The target is enoyl-(acyl carrier protein) reductase from Aneurinibacillus migulanus.

Target sequence: MDVSHPEQIEQAMEAYAASKGGIVTLTYALAMFFAPDRIRVNAISPGWIEVEDYEGLRNSDHEQHPSGRVGKPDDIARACLYITSAENELINGQNLVIDGGMTRKMIYES

Starting binder: MYINLLLITNADDEKPRVKILPFIDDYSPEKEKDEKIAEKIIKSLKKKSKKKKIEFTFIYRKRRR

Folding the sequences together gives this model.
């Protein structure tokens, strides 16, 4: 009945590691499994997040990002709060890539 | 440096409970750096969340014997 128990989550994580499945597939599977219990499952995939010396980054580091800068921990934290807010219950089973557009740049240039 | 954050949100209470599981590849050559990045994200999240709004739990996957 109640499927929010930590062991079920840990078992799903072990199956993910064994299957070599991607985070997108795992997120979708967990979201469908837990939806009857009003549990949402989403994922965030950060790009380059600089935590050591942000002010020491070169202009070229920033400018390789389509959005014009390397990310910070705050960029990810804000997204976590947004996605998990109770008012955003329609967001479920999604993987949000936060990387300044780098994955789209790589698609065009590969 | 591939960190993924799995966000498991139980919204059946007045105080939503969110479990956040950082995924850091066990074979990452930069595992310690990735763990440090996750720590900074968590610190920022705690600061922004105003403790009464959302209850966050952080779960690190590890093998046990």

Every structure and binding outcome here comes from computation rather than experiment.

## Mutant 1

Problem: What happens if the starting binder takes three replacements: leucine 6 to alanine, isoleucine 37 to valine and isoleucine 41 to alanine?

Solution: It scores far below the start. Originally, Leu6 in the binder's first strand touches target Val41, while its helix sets Ile37 against target Ile49 and Val51, and Ile41 against target Pro73 and Ile76. Shrinking all three probably removes too much hydrophobic packing, but the mutant yields no reliable bound structure to inspect.

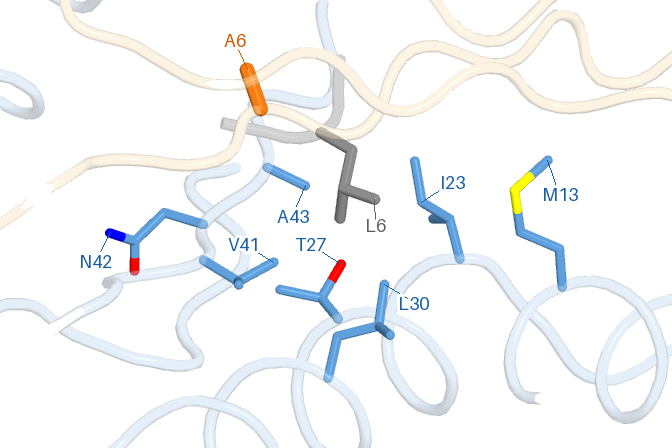
Leucine 6 to alanine, old side chain gray and new orange, with target residues including Ile23, Thr27 and Val41 in blue. Here and below, any dashes link polar atoms that lie close in one sampled model; the text goes by what most predictions agree on, which may be fewer bonds.

## Mutant 2

Problem: Does changing leucine 5 to methionine, in the first strand, matter?

Solution: The replacement is predicted to be harmless, but brings no gain and is not kept. Either residue forms a backbone hydrogen bond with target Ile44, which suggests that the main chain does the work here.

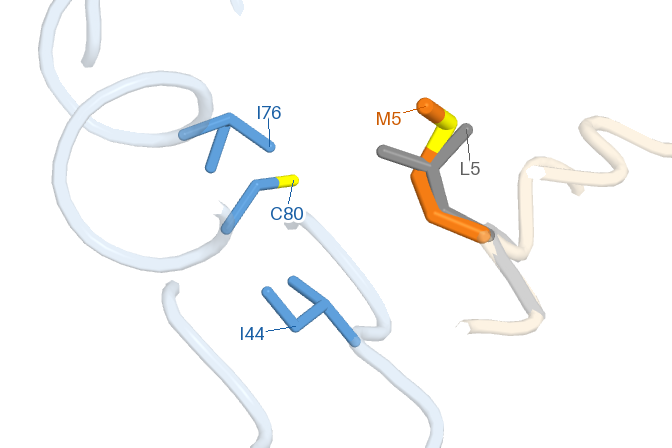
Leucine 5 to methionine, near target Ile44, Ile76 and Cys80.

## Mutant 3

Problem: What about leucine 5 to alanine, with leucine 21 to methionine and phenylalanine 23 to arginine in the second strand?

Solution: The modelled interaction gets weaker. Ala5 keeps the backbone bond, and Met21 trades target Ile9 for Tyr16 and Ile23 while retaining Met13. Arg23 finds no lasting partner where phenylalanine lay against target Met13 and Tyr16. Charge may suit this hydrophobic patch poorly, though that replacement is not tested alone.

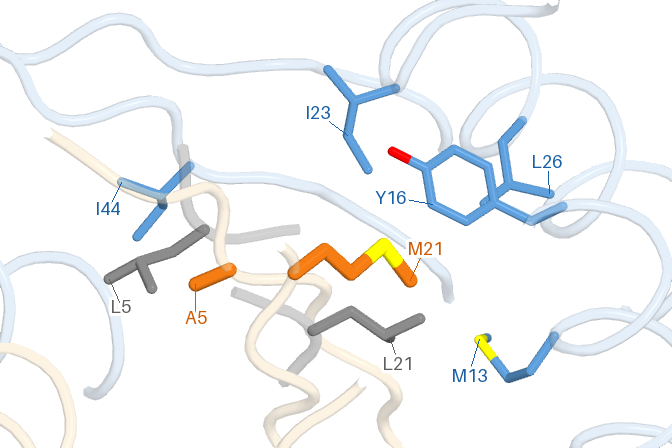
Leucine 21 to methionine and leucine 5 to alanine, with the old binder overlaid on the new pose, near target Met13, Tyr16 and Ile44.

## Mutant 4

Problem: How does threonine 9 to serine, which removes a methyl group from the first strand, fare?

Solution: It scores level with the start. Ser9 stops packing against target Arg40 but keeps their backbone bond and the contact with target Thr84, so the methyl seems dispensable.

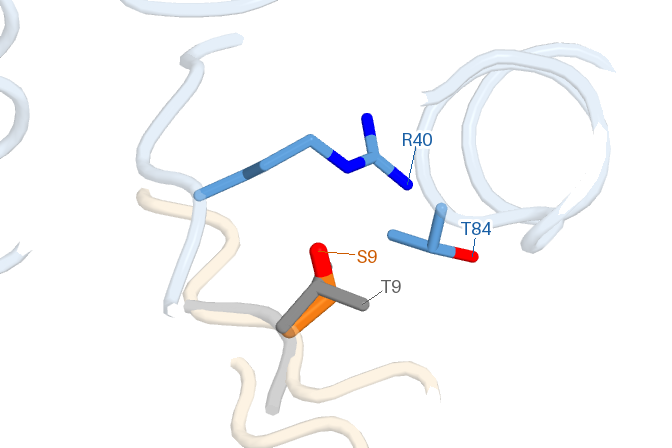
Threonine 9 to serine, beside target Arg40 and Thr84.

## Mutant 5

Problem: What follows from combining isoleucine 3 to threonine, threonine 9 to histidine and leucine 45 to phenylalanine?

Solution: This mutant is predicted to bind more weakly. Loop position 3 stays at the fringe of the interface, and His9 adds a hydrogen bond to target Asn42. In the helix, Phe45 keeps target Cys80 and Leu81 but loses Ala77, and binder Ser44 leaves target Pro73. The bulky ring may fit awkwardly, but the three effects cannot be separated.

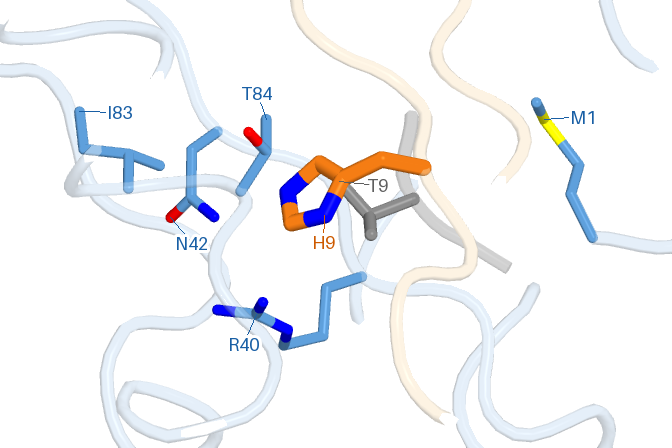
Threonine 9 to histidine, near target Arg40, Asn42 and Thr84.

## Mutant 6

Problem: Can the target tell isomers apart when the binder's helix changes isoleucine 41 to leucine?

Solution: The replacement is predicted to be harmful. Ile41 meets target Pro73 and Ile76, whereas leucine reaches only Ile76, and binder Lys40 also loses Pro73. Since size and hydrophobicity hardly change, the position of the side chain's branch probably matters.

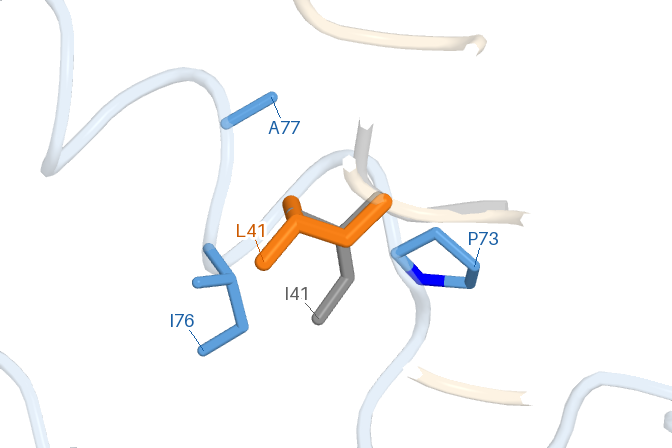
Isoleucine 41 to leucine, by target Pro73, Ile76 and Ala77.

## Mutant 7

Problem: One helical turn along, what does leucine 45 to histidine do?

Solution: The modelled interaction holds steady. Histidine still lies against target Cys80 and Leu81, though no longer Ala77, while contacts elsewhere come and go. The site apparently tolerates a more polar ring, and losing Ala77 alone seems unlikely to explain mutant 5.

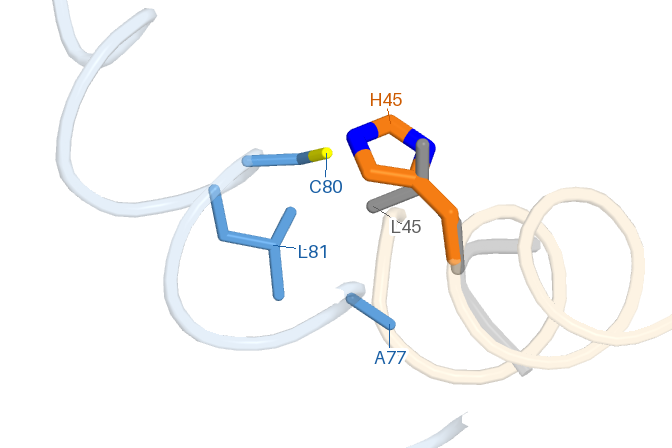
Leucine 45 to histidine, facing target Ala77, Cys80 and Leu81.

## Mutant 8

Problem: What is the effect of asparagine 10 to lysine, which adds a charge at the end of the first strand?

Solution: The mutant scores about the same as the start. Both residues rest on target Ile39, and the lysine forms no salt bridge, which may be why its charge adds nothing.

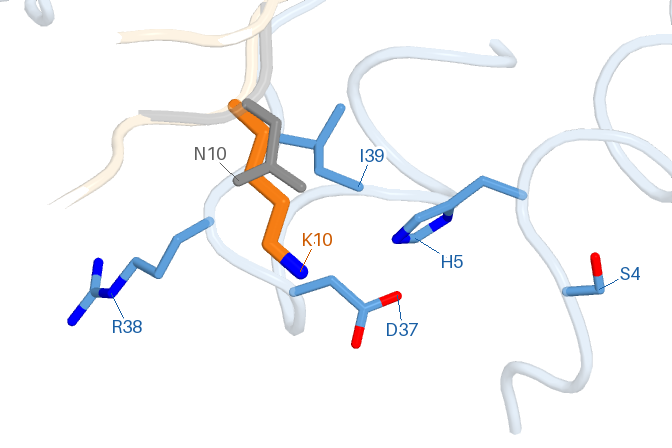
Asparagine 10 to lysine, near target Asp37, Arg38 and Ile39.

## Mutant 9

Problem: How do asparagine 4 to leucine, isoleucine 8 to phenylalanine and alanine 11 to asparagine fare together?

Solution: They are predicted to be harmless. In the first strand, position 4 gives up target Ile23 and a hydrogen bond to Ser45 for Met13 and Val41, while position 8 moves from target Val41 to Ile39. Loop position 11 loses its faint touch on target Arg38, and binder Arg61 gains a salt bridge to target Glu14. Gains and losses may cancel.

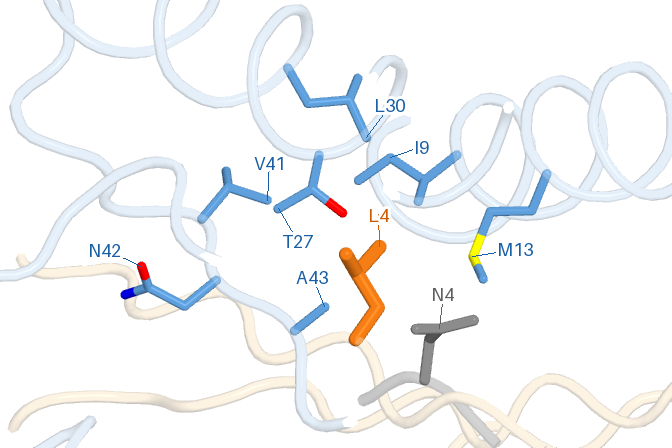
Asparagine 4 to leucine, with the old binder overlaid on the new pose, near target Met13 and Val41.

## Mutant 10

Problem: What if the loop after the first strand changes alanine 11 to tyrosine?

Solution: Predicted binding is essentially unchanged. Alanine only grazes target Arg38. Tyrosine makes a backbone bond with it, leans on target Arg40 and Ala86, and hydrogen-bonds to the backbone of target Thr84 and Ser85. The contacts do not explain why this brings no benefit.

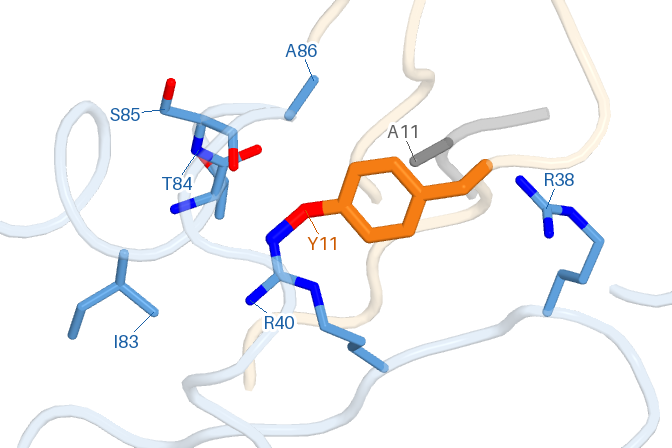
Alanine 11 to tyrosine, among target Arg38, Arg40, Thr84, Ser85 and Ala86.

## Mutant 11

Problem: And the same ring two residues earlier, with threonine 9 to tyrosine?

Solution: It scores on a par with the start, which remains the best design so far. Tyr9 keeps target Arg40 and Thr84, adding packing on target Ile83 and hydrogen bonds to Asn42 and the Ile83 backbone. Perhaps these bonds only repay the cost of taking polar groups out of water.

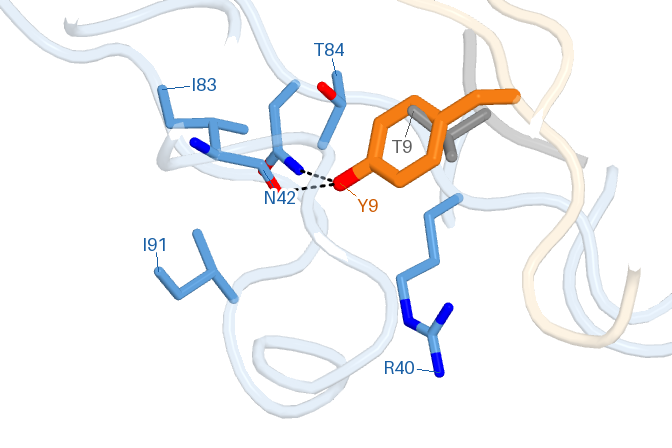
Threonine 9 to tyrosine, near target Arg40, Asn42, Ile83 and Thr84.

## Mutant 12

Problem: What comes of leucine 7 to isoleucine, arginine 63 to isoleucine and arginine 65 to asparagine?

Solution: The modelled interaction gets stronger, and all three are carried forward. In the first strand, Ile7 keeps the backbone bond to target Asn42 and contact with Ile44 and Ile83, but loses Cys80 and Thr84. Neither arginine had a stable partner; now Ile63, in the fourth strand, brushes target Ala17, while terminal Asn65 stays free. Binder Ile3 gains target Pro46, and binder Leu6 gains target Thr27. The first strand may sit better, but no single replacement can take the credit.

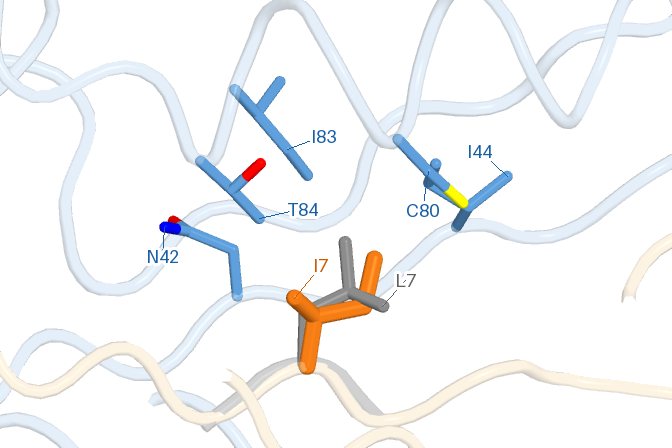
Leucine 7 to isoleucine, among target Asn42, Ile44, Cys80, Ile83 and Thr84.

## Mutant 13

Problem: Does methionine 1 to glycine, at the binder's tip, make a difference?

Solution: This mutant is predicted to bind more tightly and becomes the best design so far. Methionine only skims target Gly47 and Trp48, and glycine makes no lasting contact. Removing a flexible, poorly packed side chain might help, but the contacts do not account for the gain.

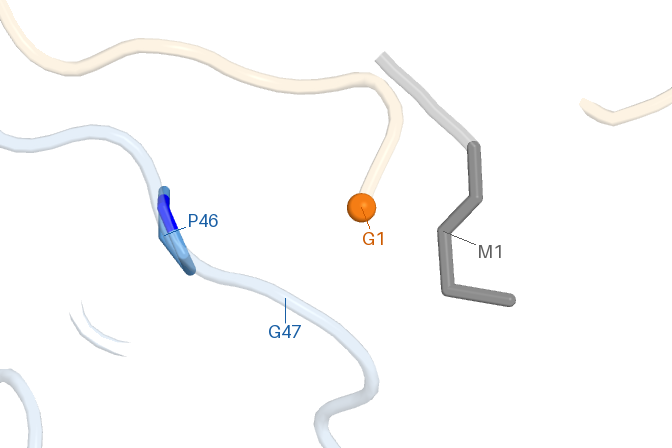
Methionine 1 to glycine, with the old binder overlaid on the new pose, near target Pro46 and Gly47.

## Mutant 14

Problem: On this background, what do leucine 6 to phenylalanine, phenylalanine 23 to tyrosine and isoleucine 37 to alanine do?

Solution: The combination scores below the best design so far. There, Phe23 spans target Met13, Tyr16, Ile23 and Leu26; tyrosine keeps only Tyr16. Phe6 leaves target Thr27 and Val41 for Met13, Leu26 and Ala43, so the two binder rings may compete for one patch. Ala37 also loses target Val51, another possible cost.

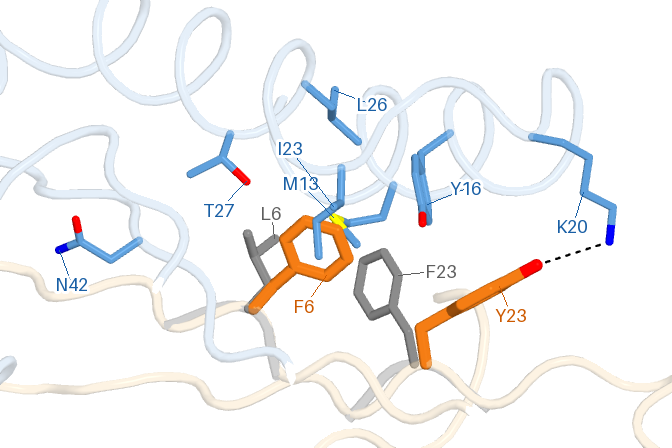
Leucine 6 to phenylalanine and phenylalanine 23 to tyrosine, near target Met13, Tyr16, Ile23 and Leu26.

## Mutant 15

Problem: How does the binder respond to asparagine 10 to glycine, lysine 36 to aspartate and phenylalanine 56 to leucine?

Solution: The modelled interaction gets much weaker. In the helix, Lys36 formed a salt bridge with target Glu52, whereas aspartate puts two negative charges together. Gly10 scarcely reaches target Ile39, and Leu56, in the third strand, loses target Leu81. Repulsion and lost packing could both contribute.

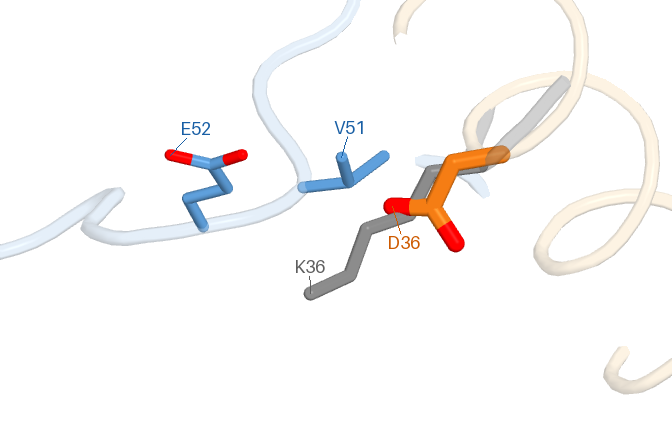
Lysine 36 to aspartate, beside target Val51 and Glu52.

## Mutant 16

Problem: What about isoleucine 7 to valine, isoleucine 8 to proline and alanine 11 to glycine?

Solution: The set is predicted to be very harmful. Backbone bonds from position 7 to target Asn42 and from position 11 to target Arg38 disappear, and position 8 now only grazes target Val41. Proline lacks an amide hydrogen and fits strands poorly, making it a plausible but unproven cause of the disrupted pairing.

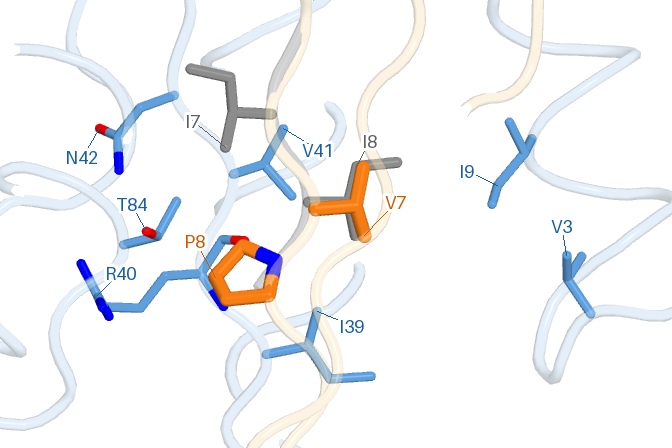
Isoleucine 7 to valine and isoleucine 8 to proline, along target Ile39, Arg40, Val41 and Asn42.

## Mutant 17

Problem: Where do leucine 5 to tyrosine, phenylalanine 23 to tyrosine and phenylalanine 56 to arginine leave the design?

Solution: It scores far below the best design so far. Tyr5 keeps its backbone bond and meets target Pro46, which binder Ile3 loses. Tyr23 holds target Tyr16 and gains Ala17 but abandons Met13, Ile23 and Leu26. Arg56 exchanges packing on target Leu81 for hydrogen bonds to that residue's backbone and to target Thr84. The new polar contacts seemingly cannot make up for lost hydrophobic burial.

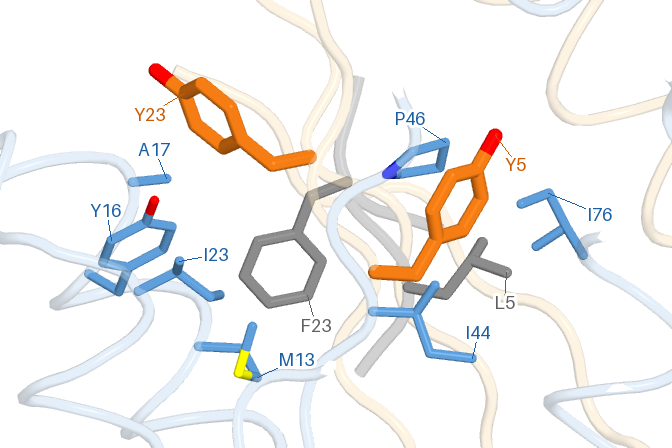
Leucine 5 to tyrosine and phenylalanine 23 to tyrosine, near target Met13, Tyr16, Ala17, Ile44 and Pro46.

## Mutant 18

Problem: What results from phenylalanine 23 to histidine, leucine 45 to methionine and asparagine 65 to aspartate?

Solution: The mutant is predicted to bind far more weakly. Of the hydrophobic patch, His23 retains only a glancing contact with target Tyr16. Met45 keeps target Ala77 and Cys80 but loses Leu81, and Asp65 loses a marginal touch on target Tyr16. Reduced packing at both hydrophobic sites is a likely explanation.

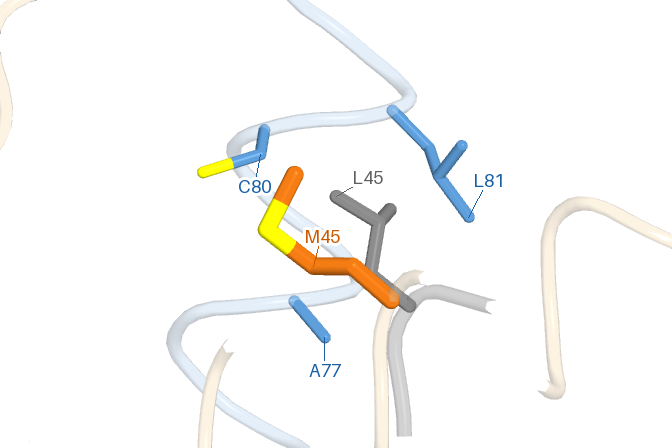
Leucine 45 to methionine, facing target Ala77, Cys80 and Leu81.

## What the target wants

The best design overall is mutant 13, carrying methionine 1 to glycine, leucine 7 to isoleucine, arginine 63 to isoleucine and arginine 65 to asparagine. It scores far above the start, and its interface is predicted with confidence.

Final binder: GYINLLIITNADDEKPRVKILPFIDDYSPEKEKDEKIAEKIIKSLKKKSKKKKIEFTFIYRKIRN

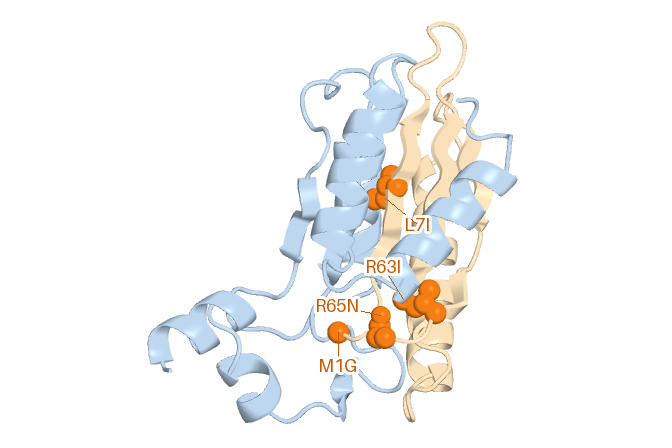
The final complex, target pale blue and binder pale orange, with side chains that differ from the start as orange spheres.

The predictions favor a binder strand that pairs with the target's, through backbone bonds from binder positions 5, 7, 9 and 11 to target Ile44, Asn42, Arg40 and Arg38. Single replacements at binder positions 5, 9, 10 and 11 change little, even when they add contacts. At position 1, glycine is preferred to methionine.

Around that strand, they favor well-fitted hydrophobic side chains. Binder Phe23 covers target Met13, Tyr16, Ile23 and Leu26, with binder Leu6 alongside. Binder Ile37 and Ile41 cover target Ile49, Val51, Pro73 and Ile76, while binder Leu45 and Phe56 meet target Leu81. Shape seems to matter at position 41, where even leucine scores lower, whereas position 45 accepts histidine. Binder Lys36 supplies a positive charge for target Glu52.

The predictions argue against proline in the pairing strand, more polar residues at binder position 23, an acid facing target Glu52, and smaller hydrophobic anchors, although each of these warnings rests on mutants with several replacements.